# Fitting a nanobody to the strands and loops of a cupin

This site asks a binder to cover greasy side chains while satisfying the polar and charged groups beside them, which pay a price for leaving water. The target is a cupin type-2 domain-containing protein from the Terrabacteria group, and the binder is a 113-residue nanobody. All structures and binding effects here are computed predictions, not experimental findings.

Target sequence: MGYFVSKNNVKGTQKEGHISYPMLDANNGCKAGFCSGITFYTCTEYSPPGRHDDQEGFIVMEGKGWAKVDNEEFRLKPDVCFVAPAGITHSIKRDPDSEYVKVCWFHGAI

Starting nanobody: QVQLQESGGGLVQPGGSLRLSCAASGTILSRNYMGWYRQAPGKERELVASIVSGDITGYAESVEGRFTISRDNVKNTLYLQMNSLKPEDTAMYYCRDISRKSWGQGTQVTVSS

A model of the two together, with the target as the first chain:
């Protein structure tokens, strides 16, 4: 059981409009649904929204774009932090001149 | 104008390997969001591998661990290394410059005994 993982040792999973790197999970000692990873959003239009039974937090690491959580739309740039509460839809898109929006995400208790 | 030319398709036995190439002109692959798509008979075109700047790559679950996308920036060429091929991988394979919404003409891959 390891306490750390590098993205360079994780294979990216292609989803619609983004490449996701799940990183920390139960294999690292995470419990009660706690997990974290990095995702690169590559689409310029909102893809189908995500929704989870738990809450998901995001920290924008690189790039510029937009997020929509429920019906609220807001600007993304580095150091923006936001939450998608349990059962609430979210989606992310990049600006045309940003190659991607890179986010750290984490799931927590309801 | 962007032109993408695929090559390297063919007939191969199950368990075999092929490497697809996509030569590009009119664009610089090293800066673009690129992908390999496939379309099996009667199916929709699906994205199986993509590459963004640097070492950021993504794979569909159906090909993970078997396919590797890469590029050669000197030759301006995108590659798809396909190992452990299965009959289900039979499809027309297309190179796409996703950023520019440009498609290649496709190369056929047939995996059969």
């Amino acid at each position: 059981m390891g306490y750390f993982v590098s993205k360079n040792n994780v294979k990216g999973t292609q989803k619609e409009g983004h490449i996701s790197y799940p990183m920390l999970d139960a294999n690292n000692g995470c419990k009660a649904g706690f997990c974290s990873g990095i995702t690169f959003y590559t689409c310029t239009e909102y893809s189908p929204p995500g929704r989870h039974d738990d809450q998901e937090g995001f920290i924008v690491m690189e790039g510029k774009g937009w997020a929509k959580v429920d019906n609220e739309e807001f600007r993304l740039k580095p150091d923006v932090c936001f939450v998608a509460p349990a059962g609430i839809t979210h989606s992310i898109k990049r600006d045309p001149d940003s190659e991607y929006v890179k986010v750290c995400w984490f799931h927590g208790a309801i | 104008q962007v032109q993408l030319q695929e090559s390297g398709g063919g007939l191969v036995q199950p368990g075999g390997s092929l490497r697809l190439s996509c030569a590009a002109s009119g664009t610089i692959l090293s800066r673009n969001y690129m992908g390999w798509y496939r379309q099996a008979p009667g199916k929709e075109r699906e994205l199986v591998a993509s590459i963004v700047s640097g070492d950021i790559t993504g794979y569909a679950e159906s090909v993970e661990g078997r396919f590797t996308i890469s590029r050669d920036n000197v030759k301006n060429t995108l590659y798809l290394q396909m190992n452990s091929l299965k009959p289900e991988d039979t499809a027309m394979y297309y190179c796409r410059d996703i950023s520019r919404k440009s498609w290649g003409q496709g190369t056929q891959v047939t995996v059969s005994s």

Numbering runs sequentially along each chain rather than following an antibody scheme. The target presents Thr13, Gln14, Lys15, Ile19, Tyr21 and Phe40 on strands, and Lys7, Lys11, Gly12, Thr42, Glu99 and Tyr100 on loops.

Every substitution is in the binder. Each mutant is made from the parent sequence, the best design so far, which stays in place until a mutant beats it.

## 1. Tyr59 to Arg

Tyr59, in CDR2, forms backbone-to-backbone hydrogen bonds with target Gly12 and Gln14. It is changed to Arg, and predicted binding is impaired. No reliable pose emerges. Arginine has the same backbone groups, so the aromatic ring may help hold this segment in position.

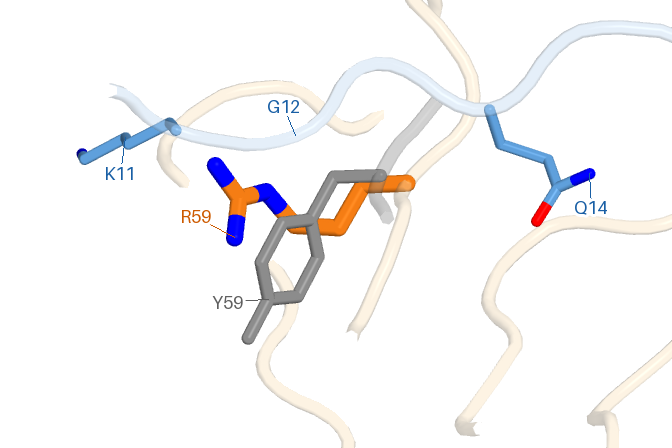
Tyr59 to Arg, with the old side chain gray, the new one orange, and target Lys11, Gly12 and Gln14 blue. Here and below, any dashes link polar atoms that lie close in one sampled model; the description keeps to bonds found in a majority of the models.

## 2. Thr57 to Pro

The backbone of CDR2's Thr57 hydrogen-bonds to target Tyr21. With Pro here, predicted affinity goes down sharply. The mutant cannot be placed with confidence. Proline restricts backbone geometry, which may be costly alongside the present neighbours.

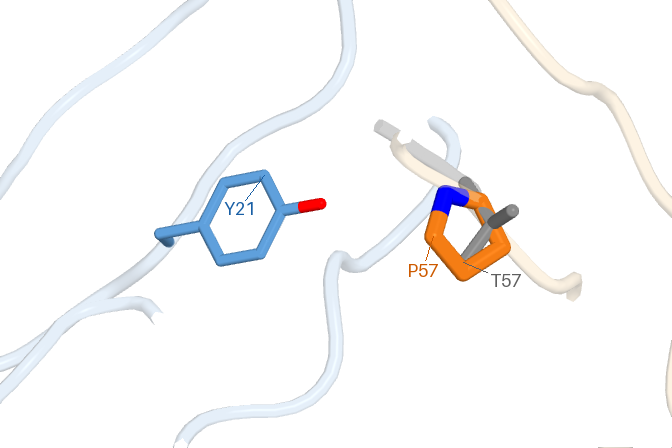
Thr57 to Pro, laid onto the earlier design's pose, with target Tyr21.

## 3. Asp55 to Gly and Ile98 to Phe

Asp55 in CDR2 grazes target Lys7, Asn8 and Tyr21, while Ile98 in CDR3 has no lasting contact. Benchmarked against the parent sequence, this mutant ranks far lower for predicted binding. It has no dependable pose, so contacts cannot show which substitution is responsible.

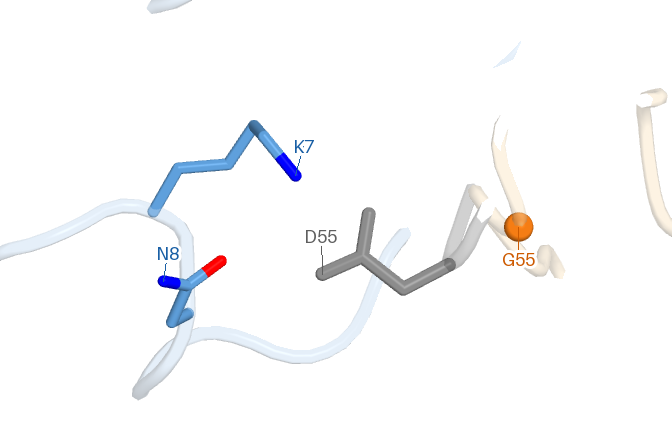
Asp55 to Gly, laid onto the earlier design's pose, with target Lys7 and Asn8.

## 4. Val52 to Leu

Val52 in CDR2 rests against target Glu99 and Tyr100. Introduced into the parent sequence, Leu produces a gain in modelled binding and is carried forward.

Leu52 keeps target Glu99 and reaches Ile19, Phe40 and Thr42, while binder Ile56 gains contact with target Tyr21. The extra carbon probably lets the side chain cover hydrophobic strand surface beyond valine's reach.

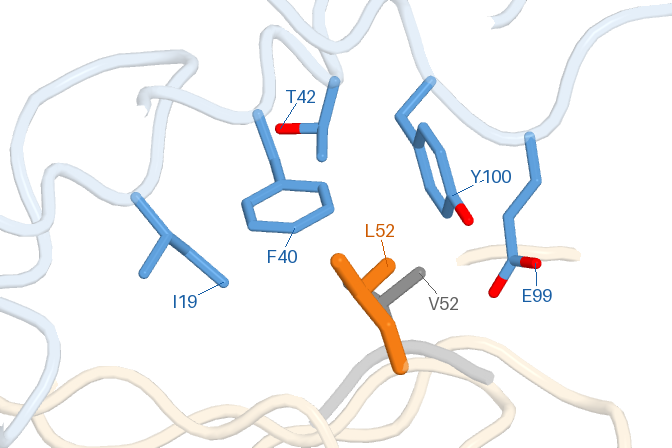
Val52 to Leu among target Ile19, Phe40, Thr42, Glu99 and Tyr100.

## 5. Leu52 to Val and Arg100 to Lys

Leu52 touches target Ile19, Phe40, Thr42 and Glu99, whereas CDR3's Arg100 has no regular partner. Against the parent sequence, this mutant loses on predicted affinity. Val52 retreats to target Glu99 and Tyr100, and Lys100 stays unengaged. Undoing the previous gain is the simplest explanation.

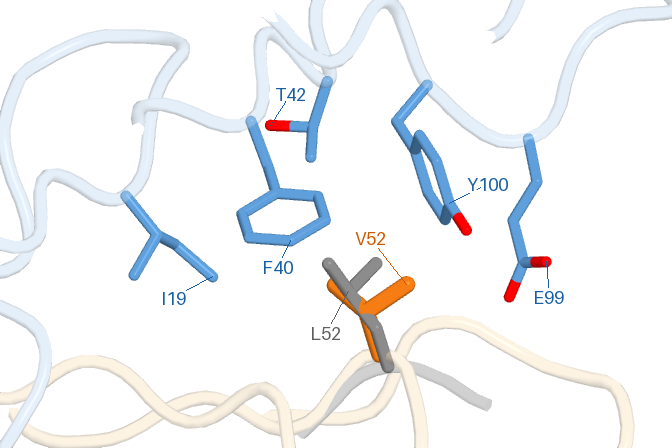
Leu52 to Val among target Ile19, Phe40, Thr42, Glu99 and Tyr100.

## 6. Thr57 to Trp and Gly58 to Tyr

Thr57 bonds through its backbone to target Tyr21, and neighbouring Gly58 skims target Gly12, Gln14 and Ile19. Computed binding with Trp and Tyr here worsens greatly. No convincing pose remains. Two large rings may crowd a stretch where the backbones need to approach closely.

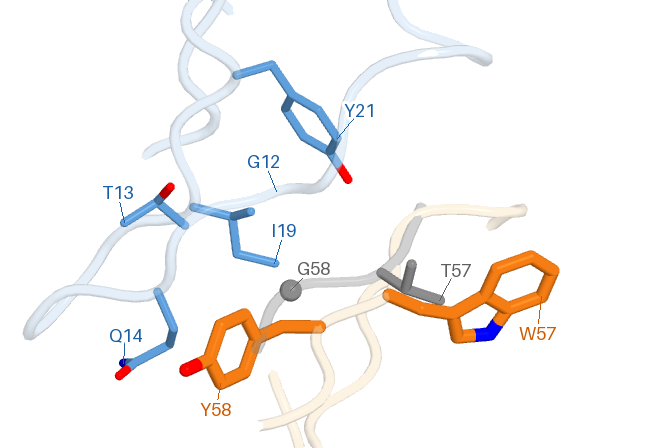
Thr57 to Trp and Gly58 to Tyr, with target Gly12, Thr13, Gln14, Ile19 and Tyr21.

## 7. Met34 to Ile and Leu52 to Ile

Met34 in CDR1 makes no persistent contact, while Leu52 spans target Ile19, Phe40, Thr42 and Glu99. Both become Ile, and weaker predicted binding follows. Ile52 touches only target Tyr100. Branching nearer the backbone probably spoils the fit, although position 34 may also contribute.

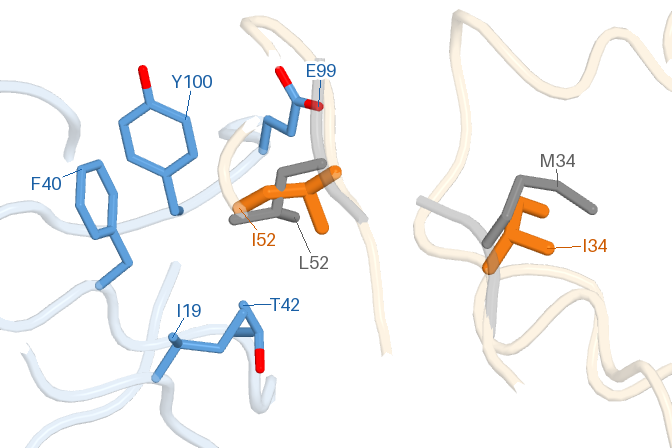
Met34 to Ile and Leu52 to Ile, with target Ile19, Phe40, Thr42, Glu99 and Tyr100.

## 8. Gly54 to Ile and Ser99 to Thr

Neither Gly54 in CDR2 nor Ser99 in CDR3 consistently meets the target. Under these substitutions, predicted affinity goes up, and both join the parent sequence.

Ile54 lies against target Tyr100, while Thr99 stays unengaged. Binder Tyr33 gains packing and a backbone hydrogen bond with target Glu99. In exchange, binder Leu52 leaves target Thr42, and binder Ile56 leaves target Tyr100. The new hydrophobic contact at 54 is the likelier cause, though it is not tested alone.

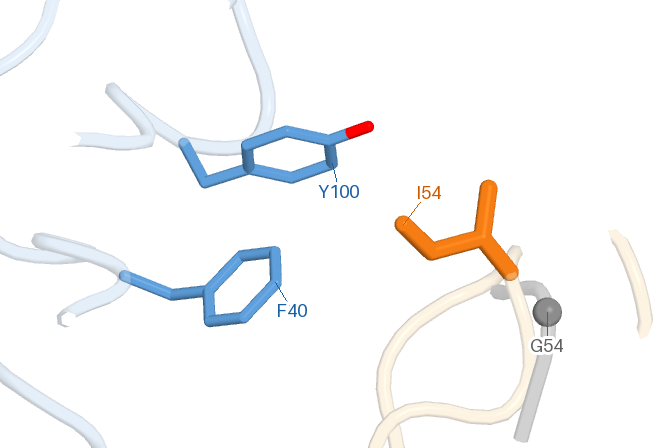
Gly54 to Ile beside target Phe40 and Tyr100.

## 9. Thr57 to Asn

Thr57 holds target Tyr21 by a backbone hydrogen bond. Compared with the parent sequence, the Asn mutant ranks lower for modelled binding. The bond survives, so the contacts do not explain the loss.

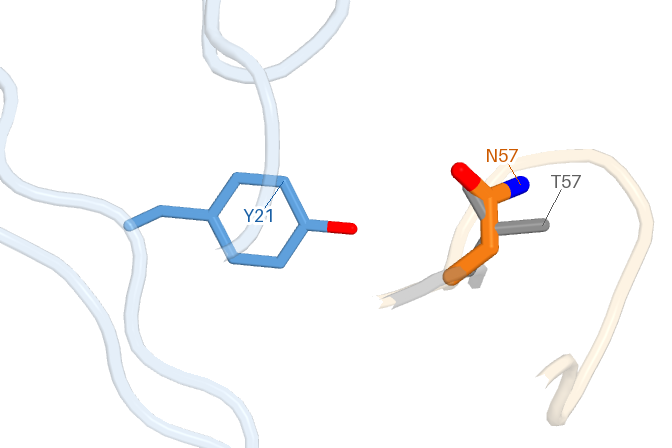
Thr57 to Asn beside target Tyr21.

## 10. Asn32 to Gly

Asn32 in CDR1 only brushes target Glu99. Placed in the parent sequence, Gly produces a loss in predicted binding. Its own contact is similarly faint, but binder Tyr33 trades its packing and backbone bond with target Glu99 for a hydrogen bond to target Thr42. Glycine may loosen the loop that positions this tyrosine.

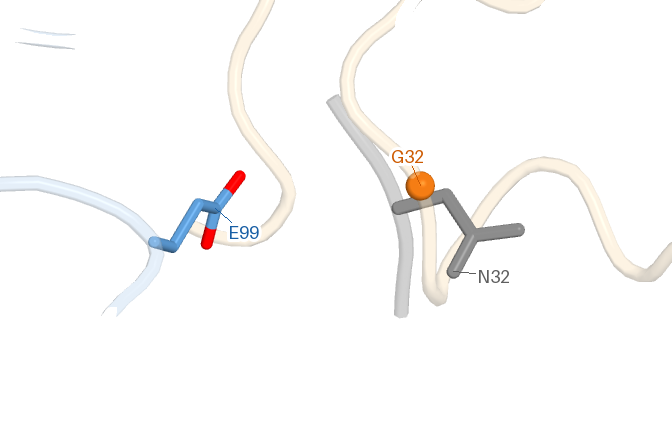
Asn32 to Gly beside target Glu99.

## 11. Leu52 to Tyr and Gly58 to Leu

Leu52 now sits among target Ile19, Phe40, Glu99 and Tyr100, and Gly58 lightly meets target Gly12, Gln14 and Ile19. Against the parent sequence, this mutant loses heavily on computed affinity. Its placement is uncertain. Both substitutions add bulk, and either could keep CDR2 from seating.

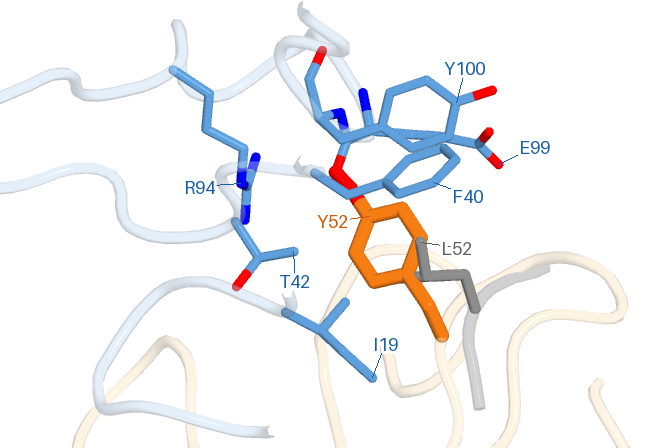
Leu52 to Tyr among target Ile19, Phe40, Thr42, Arg94, Glu99 and Tyr100.

## 12. Leu52 to Phe and Ile54 to Leu

Leu52 contacts target Ile19, Phe40, Glu99 and Tyr100, sharing the last with binder Ile54. Predicted binding with Phe and Leu worsens markedly, and no trustworthy pose is found. Both positions remain hydrophobic, which suggests that shape matters as well as greasiness.

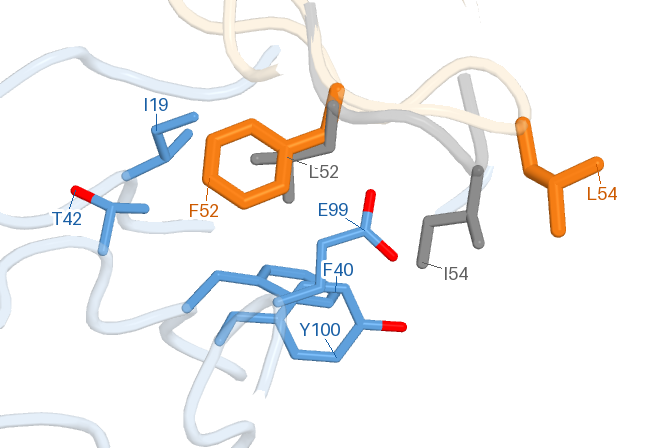
Leu52 to Phe and Ile54 to Leu, with target Ile19, Phe40, Thr42, Glu99 and Tyr100.

## 13. Tyr33 to Ile and Ile54 to Tyr

Tyr33 in CDR1 lies against target Thr42 and Glu99, with a backbone bond to the latter, and Ile54 covers target Tyr100. They become Ile and Tyr, and predicted binding is severely impaired.

Ile33 keeps the packing but not the bond, and Tyr54 hardly meets target Tyr100. Binder Leu52 shifts from target Phe40 to Thr42, while binder Ile56 picks up target Tyr100. The loops seem to settle into a poorer arrangement, which either substitution could cause.

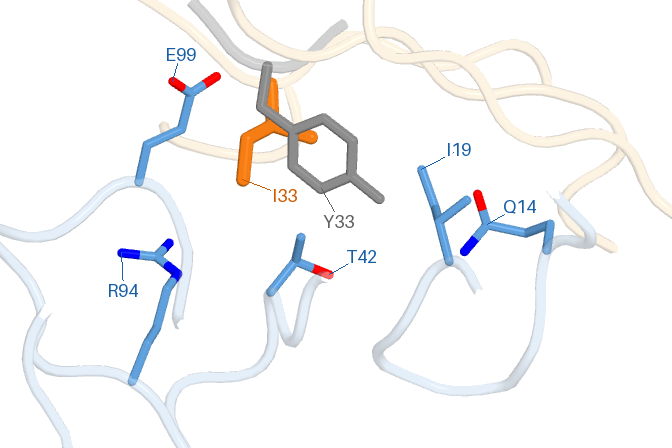
Tyr33 to Ile among target Gln14, Ile19, Thr42, Arg94 and Glu99.

## 14. Leu52 to Phe and Ile54 to Lys

Both original residues touch target Tyr100, and Leu52 also meets target Ile19, Phe40 and Glu99. Under this pair of substitutions, expected affinity goes down.

Phe52 swaps target Phe40 for Thr42, and Lys54 finds no stable partner. Binder Asp55 gains a backbone bond to target Lys7, and binder Ile56 reaches target Tyr100. However, binder Tyr33 and Ser53 lose their backbone bonds to target Glu99, and Tyr33 its packing there too. These losses apparently outweigh the additions.

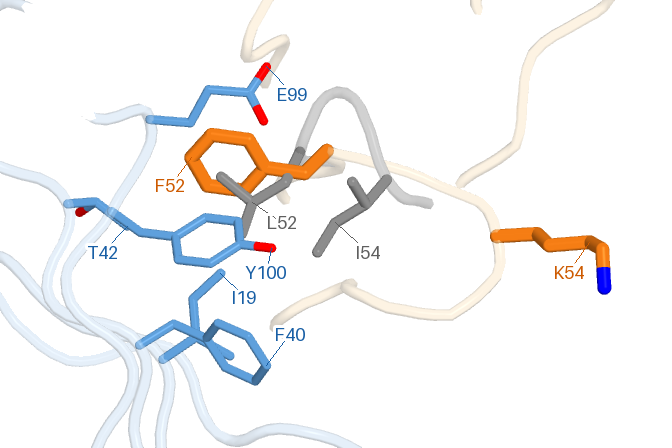
Leu52 to Phe and Ile54 to Lys, with target Ile19, Phe40, Thr42, Glu99 and Tyr100.

## 15. Ile56 to Val and Thr57 to Pro

Ile56 in CDR2 leans on target Tyr21 and Phe40, and Thr57 has its backbone bond to that tyrosine. Benchmarked against the parent sequence, this mutant ranks higher for predicted binding, and both substitutions are kept.

Val56 and Pro57 preserve the same contacts, which leaves the gain unexplained. Proline lacks a backbone NH, but its carbonyl can still accept a hydrogen bond. Since it fares badly in mutant 2, its rigidity may help only with the changed neighbours at 52, 54 or 56.

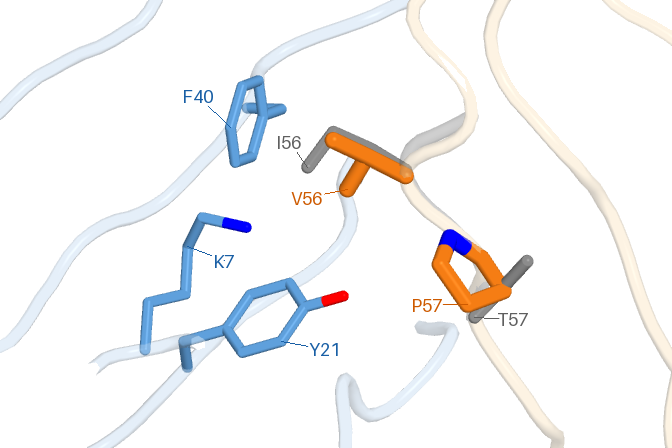
Ile56 to Val and Thr57 to Pro, with target Lys7, Tyr21 and Phe40.

## 16. Tyr33 to Asn

Tyr33 packs against target Thr42 and Glu99 and makes a backbone bond to the glutamate. Introduced into the parent sequence, Asn produces a large loss in computed binding.

Asn33 bonds to the backbone of target Glu99, but the packing disappears, as does binder Ser53's backbone bond to that residue. Binder Leu52 leaves target Glu99 and Tyr100 for Thr42, and binder Ile54 gains target Phe40. The ring probably supplies contact surface and also helps align CDR2.

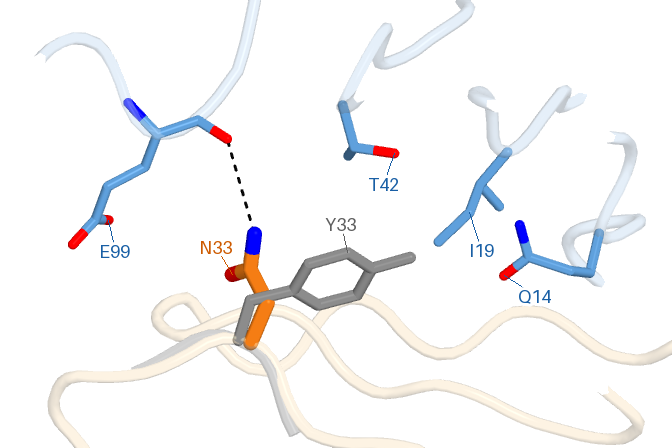
Tyr33 to Asn among target Gln14, Ile19, Thr42 and Glu99.

## 17. Gly58 to Lys and Thr99 to Tyr

Gly58 skims target Gly12, Gln14 and Ile19, and Thr99 now grazes target Glu99. Against the parent sequence, this mutant loses badly on predicted affinity. As with the earlier Gly58 replacements, no clear pose results. That suggests little room for a side chain, although each case includes a second substitution.

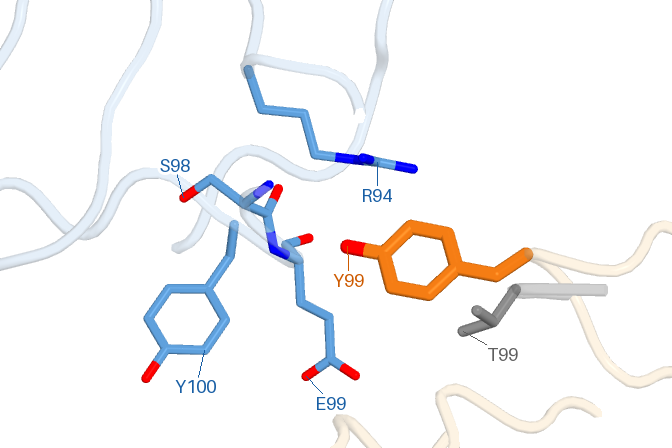
Thr99 to Tyr, laid onto the earlier design's pose, with target Arg94, Ser98, Glu99 and Tyr100.

## 18. Ile54 to Gly and Arg100 to Lys

Ile54 rests on target Tyr100, while binder Arg100 has no sustained contact. Modelled binding with Gly and Lys worsens substantially. Neither new residue engages the target. Losing the isoleucine's packing is the probable cause, in line with mutant 8, but a cost from Lys100 cannot be excluded.

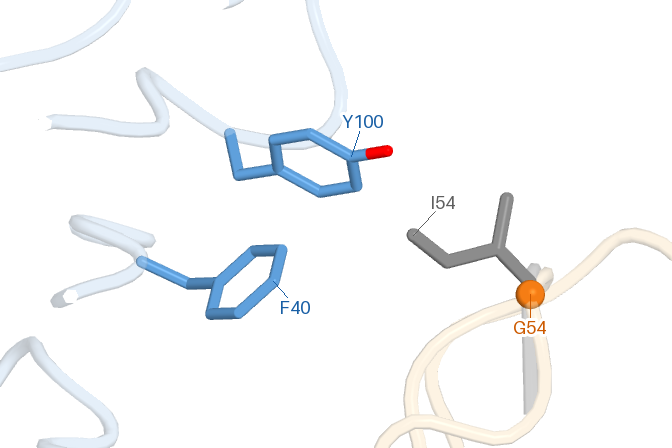
Ile54 to Gly beside target Phe40 and Tyr100.

## 19. Arg31 to Lys and Tyr33 to Leu

In CDR1, Arg31 brushes target Glu99, while Tyr33 has a backbone bond to it and packs against both it and target Thr42. They become Lys and Leu, and a steep drop in predicted binding follows. Lys31 has no regular contact, and Leu33 keeps only target Thr42. CDR1's lost hold on the glutamate is a plausible reason.

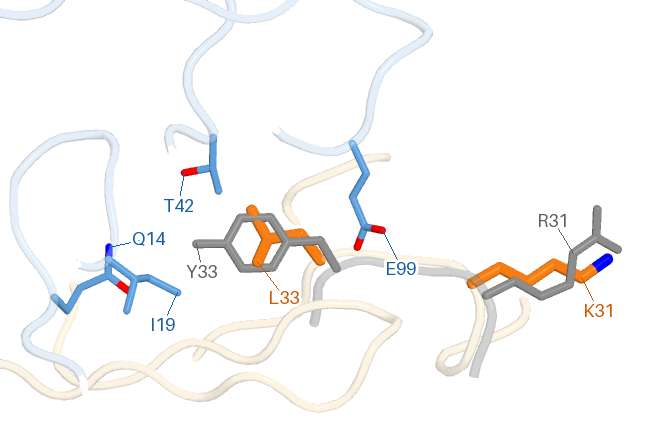
Arg31 to Lys and Tyr33 to Leu, with target Gln14, Ile19, Thr42 and Glu99.

## The resulting design

Mutant 15 is the best overall, with far better predicted binding than the start and moderate confidence in its modelled interface. It carries Val52 to Leu, Gly54 to Ile, Ile56 to Val, Thr57 to Pro and Ser99 to Thr.

Final sequence: QVQLQESGGGLVQPGGSLRLSCAASGTILSRNYMGWYRQAPGKERELVASILSIDVPGYAESVEGRFTISRDNVKNTLYLQMNSLKPEDTAMYYCRDITRKSWGQGTQVTVSS

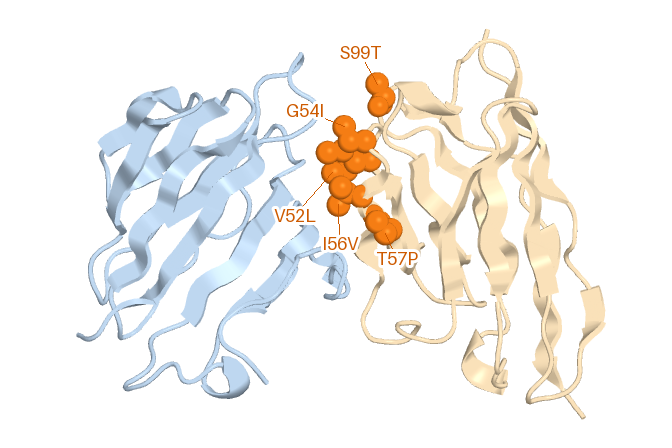
The final complex, with the target pale blue, the binder pale orange and side chains that differ from the start as orange spheres.

## What this target wants

The predictions favor an interface led by CDR2, with aliphatic side chains shaped to the target's hydrophobic surface. Binder Leu52 bridges target Ile19, Phe40, Glu99 and Tyr100, binder Ile54 covers target Tyr100, and binder Val56 meets target Tyr21 and Phe40. Pro57 is favored in this setting, but not in the starting nanobody.

They also favor keeping the surrounding polar contacts. Binder Tyr33 and Ser53 hold target Glu99, and the backbones of binder Pro57 and Tyr59 bond to target Tyr21 and to Gly12 and Gln14, respectively. In the binder's framework, Leu47 and Ser50 engage target Gln14, Glu61 forms a salt bridge with target Lys15, and Glu64 touches target Lys11, though no mutant tests these.

On the binder, the predictions argue against replacing Asn32 with glycine or giving up the rings of Tyr33 and Tyr59. Mostly from paired substitutions, they also discourage aromatic or beta-branched residues at 52, departures from isoleucine at 54, and bulky side chains in place of Gly58.